# Antibody Fv design against a bacterial M17 leucyl aminopeptidase N-terminal domain protein

This site posed a problem of mixed chemistry: aromatic rings and small nonpolar patches lay among exposed glutamates and basic side chains. A binder had to cover the former without leaving the charges buried and unpaired. The target was a bacterial protein containing a peptidase M17 leucyl aminopeptidase N-terminal domain. All structures and binding effects described here were predicted, and none was measured.

Target sequence: MRIKITTESLDTLNREGLVLGFFSDERPPKGYCGFVDWRLNGMISRELAEGRISGQFMEQILIATPPRIGPSKIILWGMGPVIELTYEKLYQTGFNLSQIMDGIGCTDFAFSLPAAGRCHLPVSGMTESMIRGCFDFLSRDIEKWATSSTTILANDSYLEDVLSGLHNFKLTTRDVSIIEIEGRPEEKFL

Starting Fv: VH: QVQLQQPGADLVRPGVSVKLSCKASGYTFDNHLFNWVKQRPGQGLEWIGMIDYEQESARLSQKFKDKATLTVDKSSSTAYMQLSSPTSEDSAVYYCARSDLKEPDKYYWGQGTLVTVSA VL: DIVLTQSPASLTVSLGQRATISCRASKSNKFPPSIYLEWYQQKPGQPPKLLIYRNSKLASGIPARFSGSGSRTDFTLTINPVEADDVATYYCQQLDDTTYTFGGGTKLEIK

Structure prediction before any mutation:
């Protein structure tokens, strides 16, 4: 499994699939989901306001690719209220999003760390939890594990914490996954 | 730079609810989680709960779920903690604290409010 | 809930010596197994002050003679060399899924 980190805009992101977490108590949506909402002229906000989507934990919504968004498959993932976010919910999200991406034949996908930098959890722990979920699903089949690529969306304010979380993941799993920052030479992370 | 202003002291009659304030100032109000911490004289630190300033949602420790209520006033940038039915066990210093999630190397504390529940 | 146990409860050292304070968690997290620990210094009549965050990272304005180490369930704050200004009580803290938890504190004195 190849794990990448990117600080690219969603406009230029060249990945097959994109998974964005959203919350039942963020109205309008924030972060990457807020950016997609803006590109969709408030469609996500309207669906929330009209009660057709809720942001309840594990709610899944496939949306049409908006203009100037690179990925062709975009899934919104309900996370519940921000203050109720836990490491276990992030683990379950990582596991289940990998299962869904596998089921639709997507082997190269990007995901957000829901509420990273704006919730009570350390971003390092959020990263470790979510990537561990992805790993536990993909490692069940050696061929899928060997050919899968996962990209973590990050910004500069918490990029170092994402790297630290991936380091802790490698120490606890003995995983030989390659950690690469988008647009840099391949980097081995201890 | 963030500053947290708390009243220095409050004298409280037993059973009469009291509302403690914590006023934040500065330009970095993004991603505000206000924590409340109790410290009885000569004792350690005890986490009461936290409140998300933006969402106005709170999480309390099990010990304080029936003792404390956390609220915010967005218009005045003030967090509140209400103590219901105070007893002598509630006599303590109460701190508000806030992490700047963009600067994890910093953690802002108020000076604390000394609550004294009269006998 | 994870319980943090600090040892010793009180520590007396000479100026210029090394002080070592332990913080032990009652269990690790399930997802992830890592615990993210912070260390605070509190002087009498003052609010707590952050020393170390994320187990080992030095907080802004804190001298390098403070260091944090450890992982999983066993963590250590080291002060080397101890200076007169270090007379205080020291607390570890973690957030683990649902609640913040403080250790019981360690009082440092200088003989």
């Amino acid at each position: 499994m190849r794990i990448k980190i990117t600080t690219e805009s969603l406009d230029t992101l060249n990945r097959e699939g994109l998974v964005l977490g959203f919350f039942s108590d963020e109205r309008p949506p924030k972060g990457y989901c807020g950016f997609v909402d803006w590109r969709l002229n408030g469609m996500i906000s309207r669906e929330l306001a009209e009660g057709r989507i809720s942001g309840q934990f594990m709610e899944q919504i496939l949306i049409a690719t908006p203009p100037r968004i690179g990925p062709s498959k975009i899934i919104l993932w309900g996370m519940g209220p921000v203050i109720e976010l836990t490491y276990e919910k992030l683990y379950q999200t990582g596991f289940n999003l990998s299962q869904i991406m596998d089921g639709i034949g997507c082997t190269d996908f990007a995901f957000s760390l829901p509420a990273a930098g704006r919730c009570h959890l350390p971003v390092s722990g959020m990263t470790e939890s979510m990537i561990r979920g992805c790993f536990d699903f993909l490692s069940r089949d050696i061929e899928k594990w060997a050919t899968s690529s996962t990209t973590i969306l990050a910004n500069d304010s918490y990029l170092e914490d994402v790297l630290s979380g991936l380091h802790n993941f490698k120490l606890t799993t003995r995983d030989v996954s390659i950690i690469e920052i988008e647009g840099r030479p391949e980097e081995k992370f201890l | 730079q963030v500053q947290l202003q708390q009243p220095g002291a409050d004298l409280v009659r037993p059973g009469v609810s009291v509302k403690l304030s914590c006023k934040a100032s500065g330009y970095t109000f993004d991603n505000h989680l206000f924590n409340w911490v109790k410290q009885r004289p000569g004792q350690g630190l005890e986490w009461i709960g936290m409140i998300d300033y933006e969402q106005e949602s709170a999480r309390l420790s099990q010990k304080f779920k029936d003792k404390a209520t956390l609220t915010v006033d967005k218009s005045s940038s003030t967090a509140y903690m209400q103590l219901s039915s105070p007893t002598s066990e509630d006599s303590a210093v109460y701190y508000c604290a806030r992490s700047d999630l963009k600067e994890p190397d910093k953690y802002y504390w108020g000076q604390g409010t000394l609550v004294t529940v009269s006998a | 809930d994870i319980v943090l146990t600090q040892s010793p409860a009180s520590l007396t050292v000479s100026l210029g010596q090394r002080a070592t304070i332990s913080c032990r968690a009652s269990k690790s997290n399930k997802f992830p197994p890592s615990i993210y620990l912070e260390w605070y210094q509190q002087k009498p009549g003052q609010p707590p002050k952050l020393l170390i965050y994320r187990n080992s990272k030095l907080a802004s304005g804190i001298p390098a003679r403070f260091s944090g180490s450890g992982s999983r369930t066993d963590f250590t704050l080291t002060i080397n060399p101890v200076e007169a200004d270090d007379v205080a009580t020291y607390y570890c803290q973690q957030l683990d899924d649902t609640t913040y938890t403080f250790g019981g504190g360690t009082k440092l004195e200088i003989k």

Numbering runs sequentially along each chain rather than by an antibody scheme. Binder residues are marked heavy or light, and all others belong to the target. Each step was made on, and compared with, the parent sequence, meaning the best design up to that point.

## Light D to T at position 96

Light D96, in CDR-L3, had no steady contact with the target. Its replacement with T was predicted to be strongly deleterious. The variant had no reliable binding pose, and direct contacts did not explain why. The aspartate may have helped shape the loop.

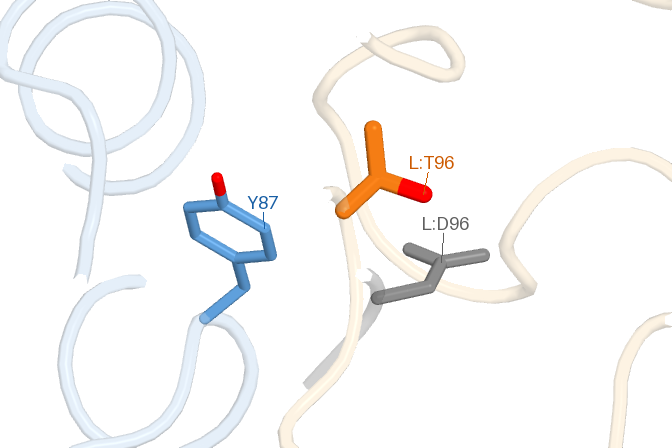
Light D to T at position 96 near target Y87, with the old side chain gray, the new one orange and the target blue. The close-ups each come from a single predicted structure, whose polar contacts are dashed; the text goes by what most predictions agree on, which may be fewer bonds.

## Heavy A to R at position 58 and light Y to G at position 100

Heavy A58 grazed I83, and light Y100 grazed H120. The double replacement scored far below the parent sequence, and the antibody could not be placed with confidence. Either the added bulk and charge or the loss of an aromatic ring could have disturbed the loops.

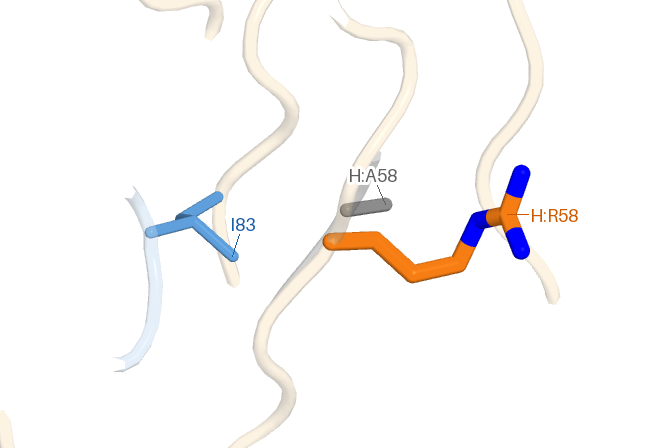
Heavy A to R at position 58, beside target I83.

## Light P to I at position 32

Light P32, in CDR-L1, rested against Y87 and E128. Isoleucine here was computed to be highly favorable, and the variant became the parent sequence.

Light I32 kept both contacts and added G125 and S129. Light T98 also reached E84, while heavy R59 lost its hydrogen bond to the I83 backbone. The branched side chain probably filled the space between the tyrosine and the neighboring helix better, where glycine left room for a close approach.

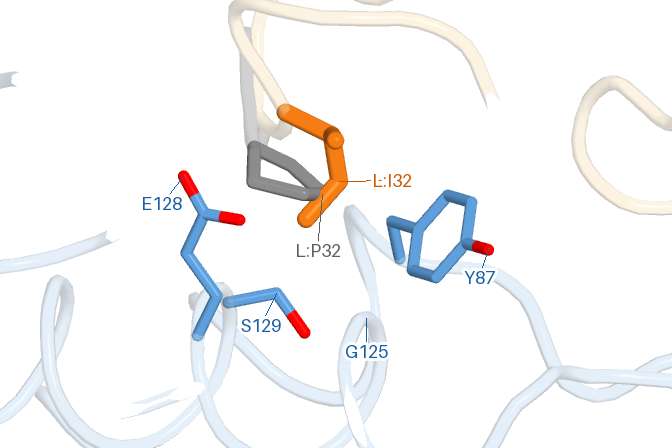
Light P to I at position 32, with target Y87, G125, E128 and S129.

## Heavy K to P at position 102

Heavy K102, in CDR-H3, made only glancing contact with G117. The proline variant was expected to be a stronger binder and was carried forward.

Heavy P102 sat against G117, and heavy P104 gained contact with H120 and P122. Packing was lost between heavy R59 and I83, and between light L95 and H120. Proline restricts the backbone, so it may have held CDR-H3 in a shape that matched this target loop.

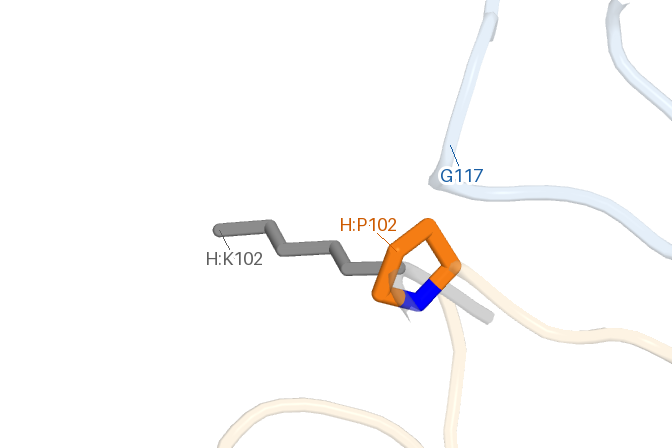
Heavy K to P at position 102, next to target G117.

## Light Y to F at position 36

Light Y36 covered P122 and G125 and hydrogen-bonded to S124 and the G125 backbone. Removing its hydroxyl was predicted to be neutral, so the parent sequence stayed. Light F36 kept the packing without either bond. Those bonds may only have repaid the cost of taking the hydroxyl out of water.

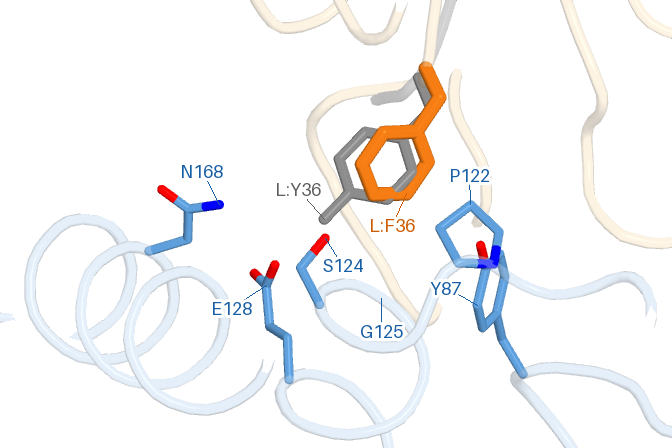
Light Y to F at position 36, among target residues including P122, S124 and G125.

## Heavy N to S at position 31

Heavy N31, in CDR-H1, brushed R118. Serine scored about level with it and was not adopted. The contact remained marginal, suggesting that little depended on this side chain.

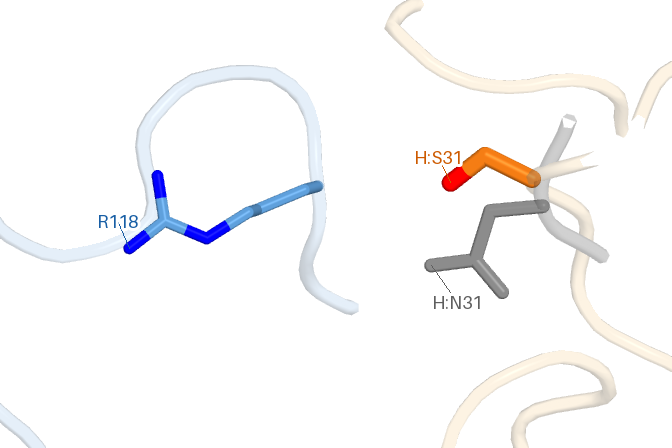
Heavy N to S at position 31, near target R118.

## Light R to F at position 54

Light R54, in CDR-L2, lay at the fringe of P122 and S124. The calculation disfavored phenylalanine, and the arginine was kept.

Light F54 did pack against P122, so the contacts did not explain the decline. The arginine had formed a salt bridge with D161 in the starting design, and its charge may still have suited this region.

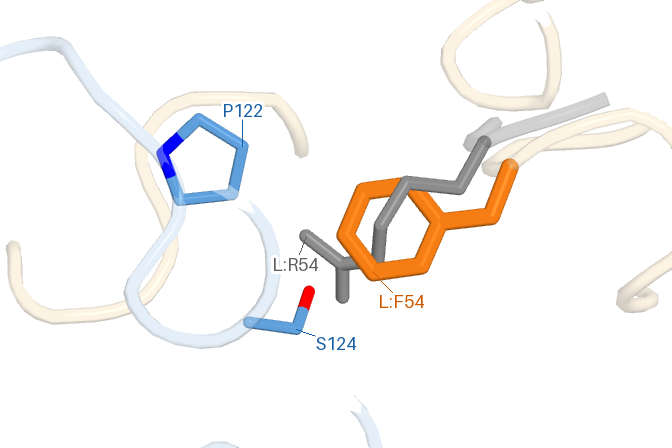
Light R to F at position 54, with target P122 and S124.

## Light T to L at position 98

Light T98, in CDR-L3, skimmed E84, L85 and T86. The leucine variant was expected to be a much weaker binder and was dropped. No dependable pose emerged. A larger, wholly nonpolar side chain may have fitted poorly against this partly polar stretch.

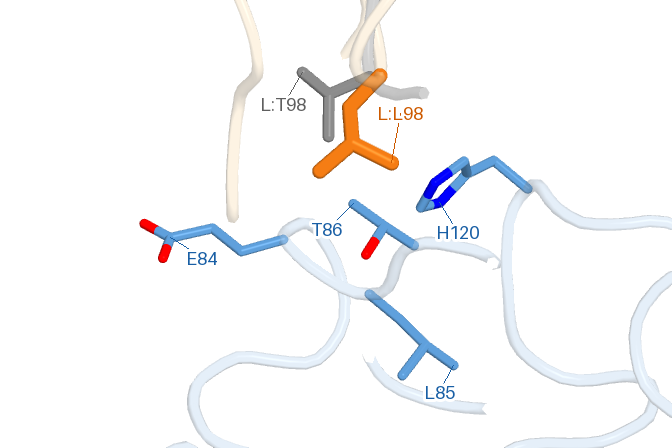
Light T to L at position 98, overlaid on the parent pose with target E84, L85, T86 and H120.

## Heavy S to Y at position 57 and heavy P to L at position 104

Heavy S57 contacted I83, while heavy P104 lay across H120, L121 and P122. Together, the replacements were computed to be very unfavorable and were discarded.

The pose shifted. Heavy Y57 reached D25 as well as I83, but heavy L104 retained only H120. Crowding by the tyrosine or loosening of CDR-H3 could each have been responsible.

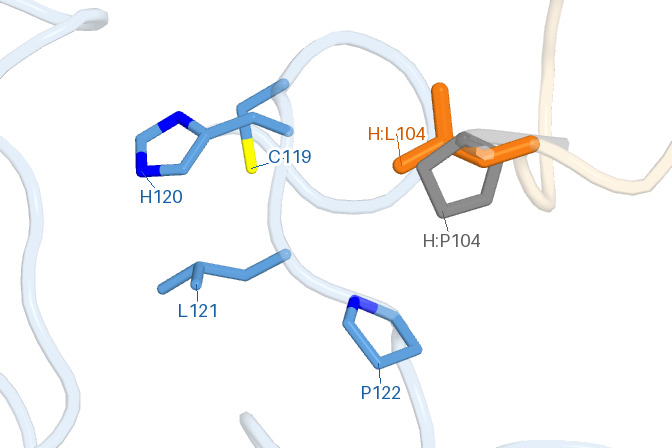
Heavy P to L at position 104, with target C119, H120, L121 and P122.

## Light F to L at position 31 and light D to R at position 97

Light F31 packed against Y87, E88 and Y91. Light D97 touched T86 and sat near the like charge of E88. The pair of replacements scored far below the parent sequence, which was retained.

The antibody bound in a different pose. Light L31 contacted Y87, G125 and E128 and made a backbone hydrogen bond to S129, while light R97 formed a salt bridge with E128. These contacts apparently did not make up for the original arrangement, although neither replacement could be blamed alone.

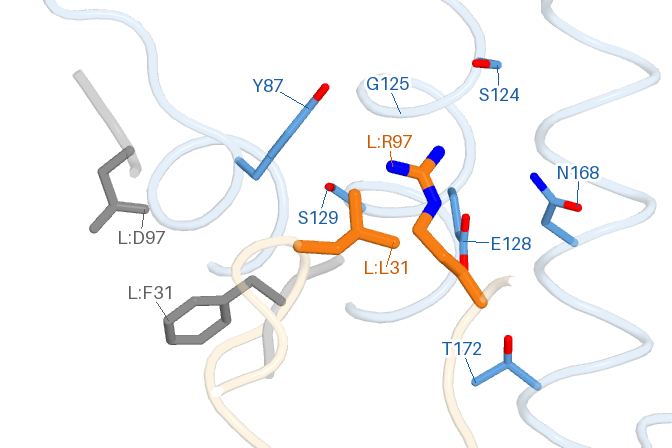
Light F to L at position 31 and D to R at position 97, with target residues including Y87, G125, E128 and S129.

## Light F to R at position 31

Light F31, whose ring met Y87, E88 and Y91, was next replaced alone. Arginine was predicted to be severely deleterious and was not kept.

Light R31 formed a salt bridge with E88 and still touched Y91, but it no longer packed on Y87. As the pose moved, heavy P104 left H120 and P122, and light Y36 lost its bond to S124. The phenyl ring probably anchored the antibody at the two tyrosines in a way that an exposed ion pair could not.

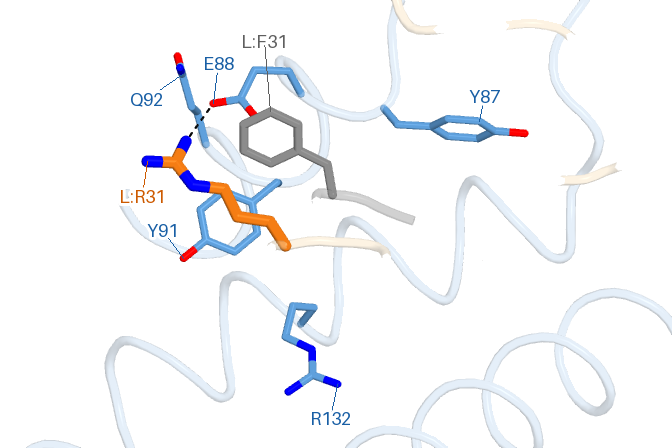
Light F to R at position 31, with target residues including Y87, E88 and Y91.

## Light P to S at position 33 and light Y to F at position 36

Light P33 lay against R132 and T172. Light Y36 packed on P122 and G125, with hydrogen bonds to S124 and the G125 backbone. The calculation favored this combination, and both replacements entered the parent sequence.

Light S33 kept T172 and hydrogen-bonded to E128 through both backbone and side chain, while light F36 kept only its packing. Light I32 and light S34 lost their E128 contacts, and heavy Q55 gained contact with D25.

Because light F36 alone had been neutral on the same parent, the comparison pointed to the serine. Proline lacks a backbone NH, so serine probably helped by offering the glutamate both that donor and a hydroxyl.

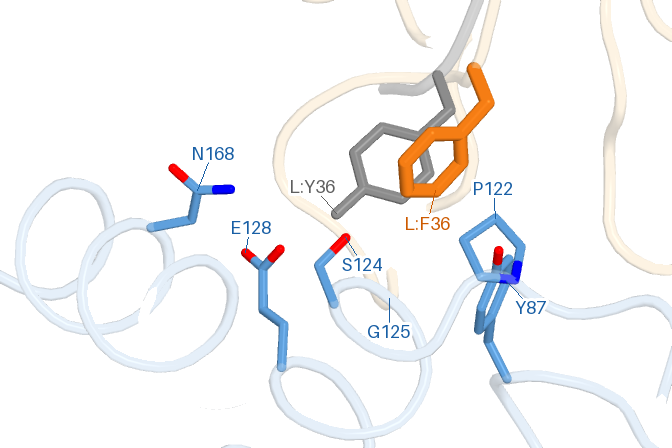
Light Y to F at position 36, with target residues including P122, S124, G125 and E128.

## Heavy Q to R at position 55 and heavy R to K at position 59

In CDR-H2, heavy Q55 touched D25 and heavy R59 hydrogen-bonded to the I83 backbone. The replacements were computed to make little difference and were left out.

Heavy K59 preserved the bond and packed on I83. Heavy R55 contacted D25, E26 and V82 and formed a salt bridge with E26, but it also approached the positive K30 and R118. Attraction and repulsion may have cancelled.

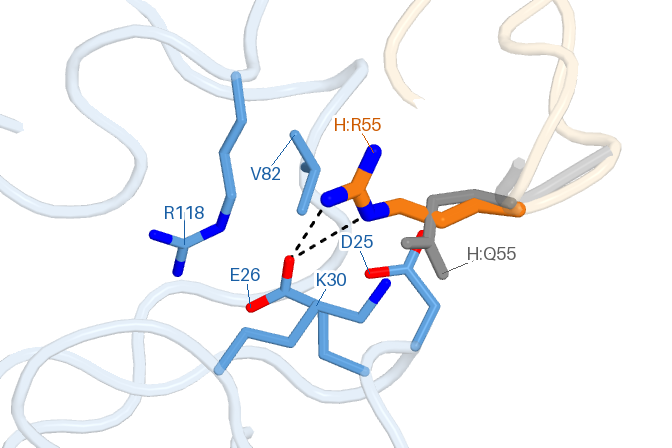
Heavy Q to R at position 55, with target D25, E26, K30, V82 and R118.

## Light I to R at position 32 and light D to Y at position 96

Light I32 fitted against Y87 and G125, while light D96 was just within reach of Y87. This variant was expected to bind far more weakly, and the parent sequence stood.

Its placement on the target was uncertain. Arginine may have been ill suited to a snug nonpolar contact, but the earlier loss of light D96 had been disruptive by itself, so either replacement could have been the cause.

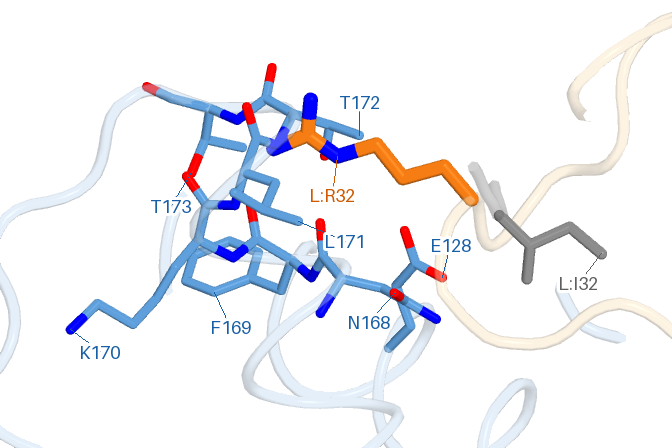
Light I to R at position 32, overlaid on the parent pose with target residues including E128, N168 and T172.

## Heavy N to E at position 31 and heavy Q to N at position 55

Heavy N31 was in faint contact with R118, and heavy Q55 lay against D25. The pair was predicted to be neutral and was not carried forward.

Heavy E31 only grazed G117 and R118, forming no salt bridge, and heavy N55 scarcely reached D25 and V82. Elsewhere, D161 gained a salt bridge with light K57 but also a like-charged neighbor in heavy E103. Both replaced positions appeared to be peripheral.

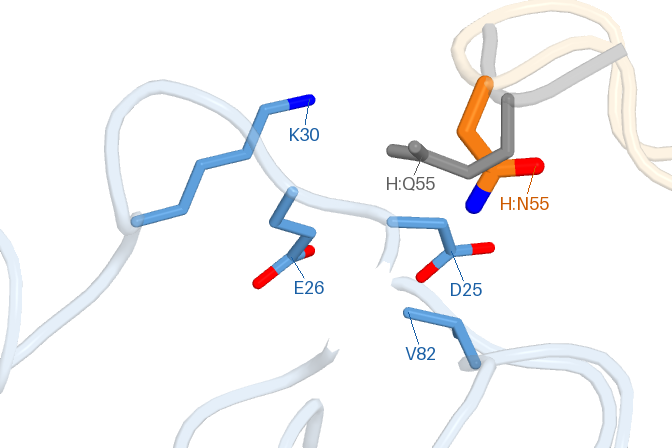
Heavy Q to N at position 55, with target D25, E26, K30 and V82.

## The resulting design

The best design carried heavy K to P at position 102, light P to I at position 32, light P to S at position 33 and light Y to F at position 36. It was expected to be a much stronger binder than the starting Fv, and its interface was modelled with confidence.

Final Fv: VH: QVQLQQPGADLVRPGVSVKLSCKASGYTFDNHLFNWVKQRPGQGLEWIGMIDYEQESARLSQKFKDKATLTVDKSSSTAYMQLSSPTSEDSAVYYCARSDLPEPDKYYWGQGTLVTVSA VL: DIVLTQSPASLTVSLGQRATISCRASKSNKFISSIFLEWYQQKPGQPPKLLIYRNSKLASGIPARFSGSGSRTDFTLTINPVEADDVATYYCQQLDDTTYTFGGGTKLEIK

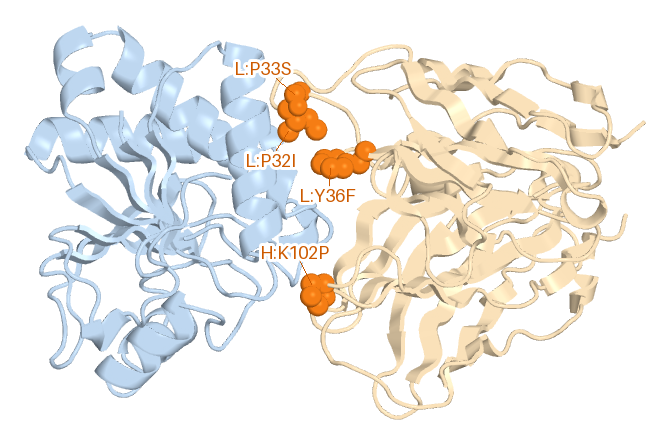
The final complex, with the target pale blue, the binder pale orange and the side chains that differ from the start as orange spheres.

## What the predictions favored at this site

The predictions favored a close-fitting CDR-L1. It had an aromatic ring at light 31 against Y87 and Y91, a branched nonpolar residue at light 32 between Y87 and G125, and a small hydrogen-bond donor at light 33 for E128. Either F or Y served at light 36, over P122 and G125.

In CDR-H3, proline at heavy 102 was favored beside G117, and the best design kept heavy P104. Heavy L33, M50 and L101 provided nonpolar cover for I83 and the loop from R118 to H120, and heavy E54 paired with K30, although none of these was varied. Heavy 31, 55 and 59 tolerated the polar replacements tried.

The calculations argued against replacing light D96, putting leucine at light 98, or trading light R54 for phenylalanine, even though all three residues made little direct contact. They also disfavored exchanging the ring at light 31 for a charge. No variant that gave a replaced residue a new salt bridge scored above its parent sequence, and the predicted gains were associated instead with close packing, loop shape and well-placed hydrogen bonds.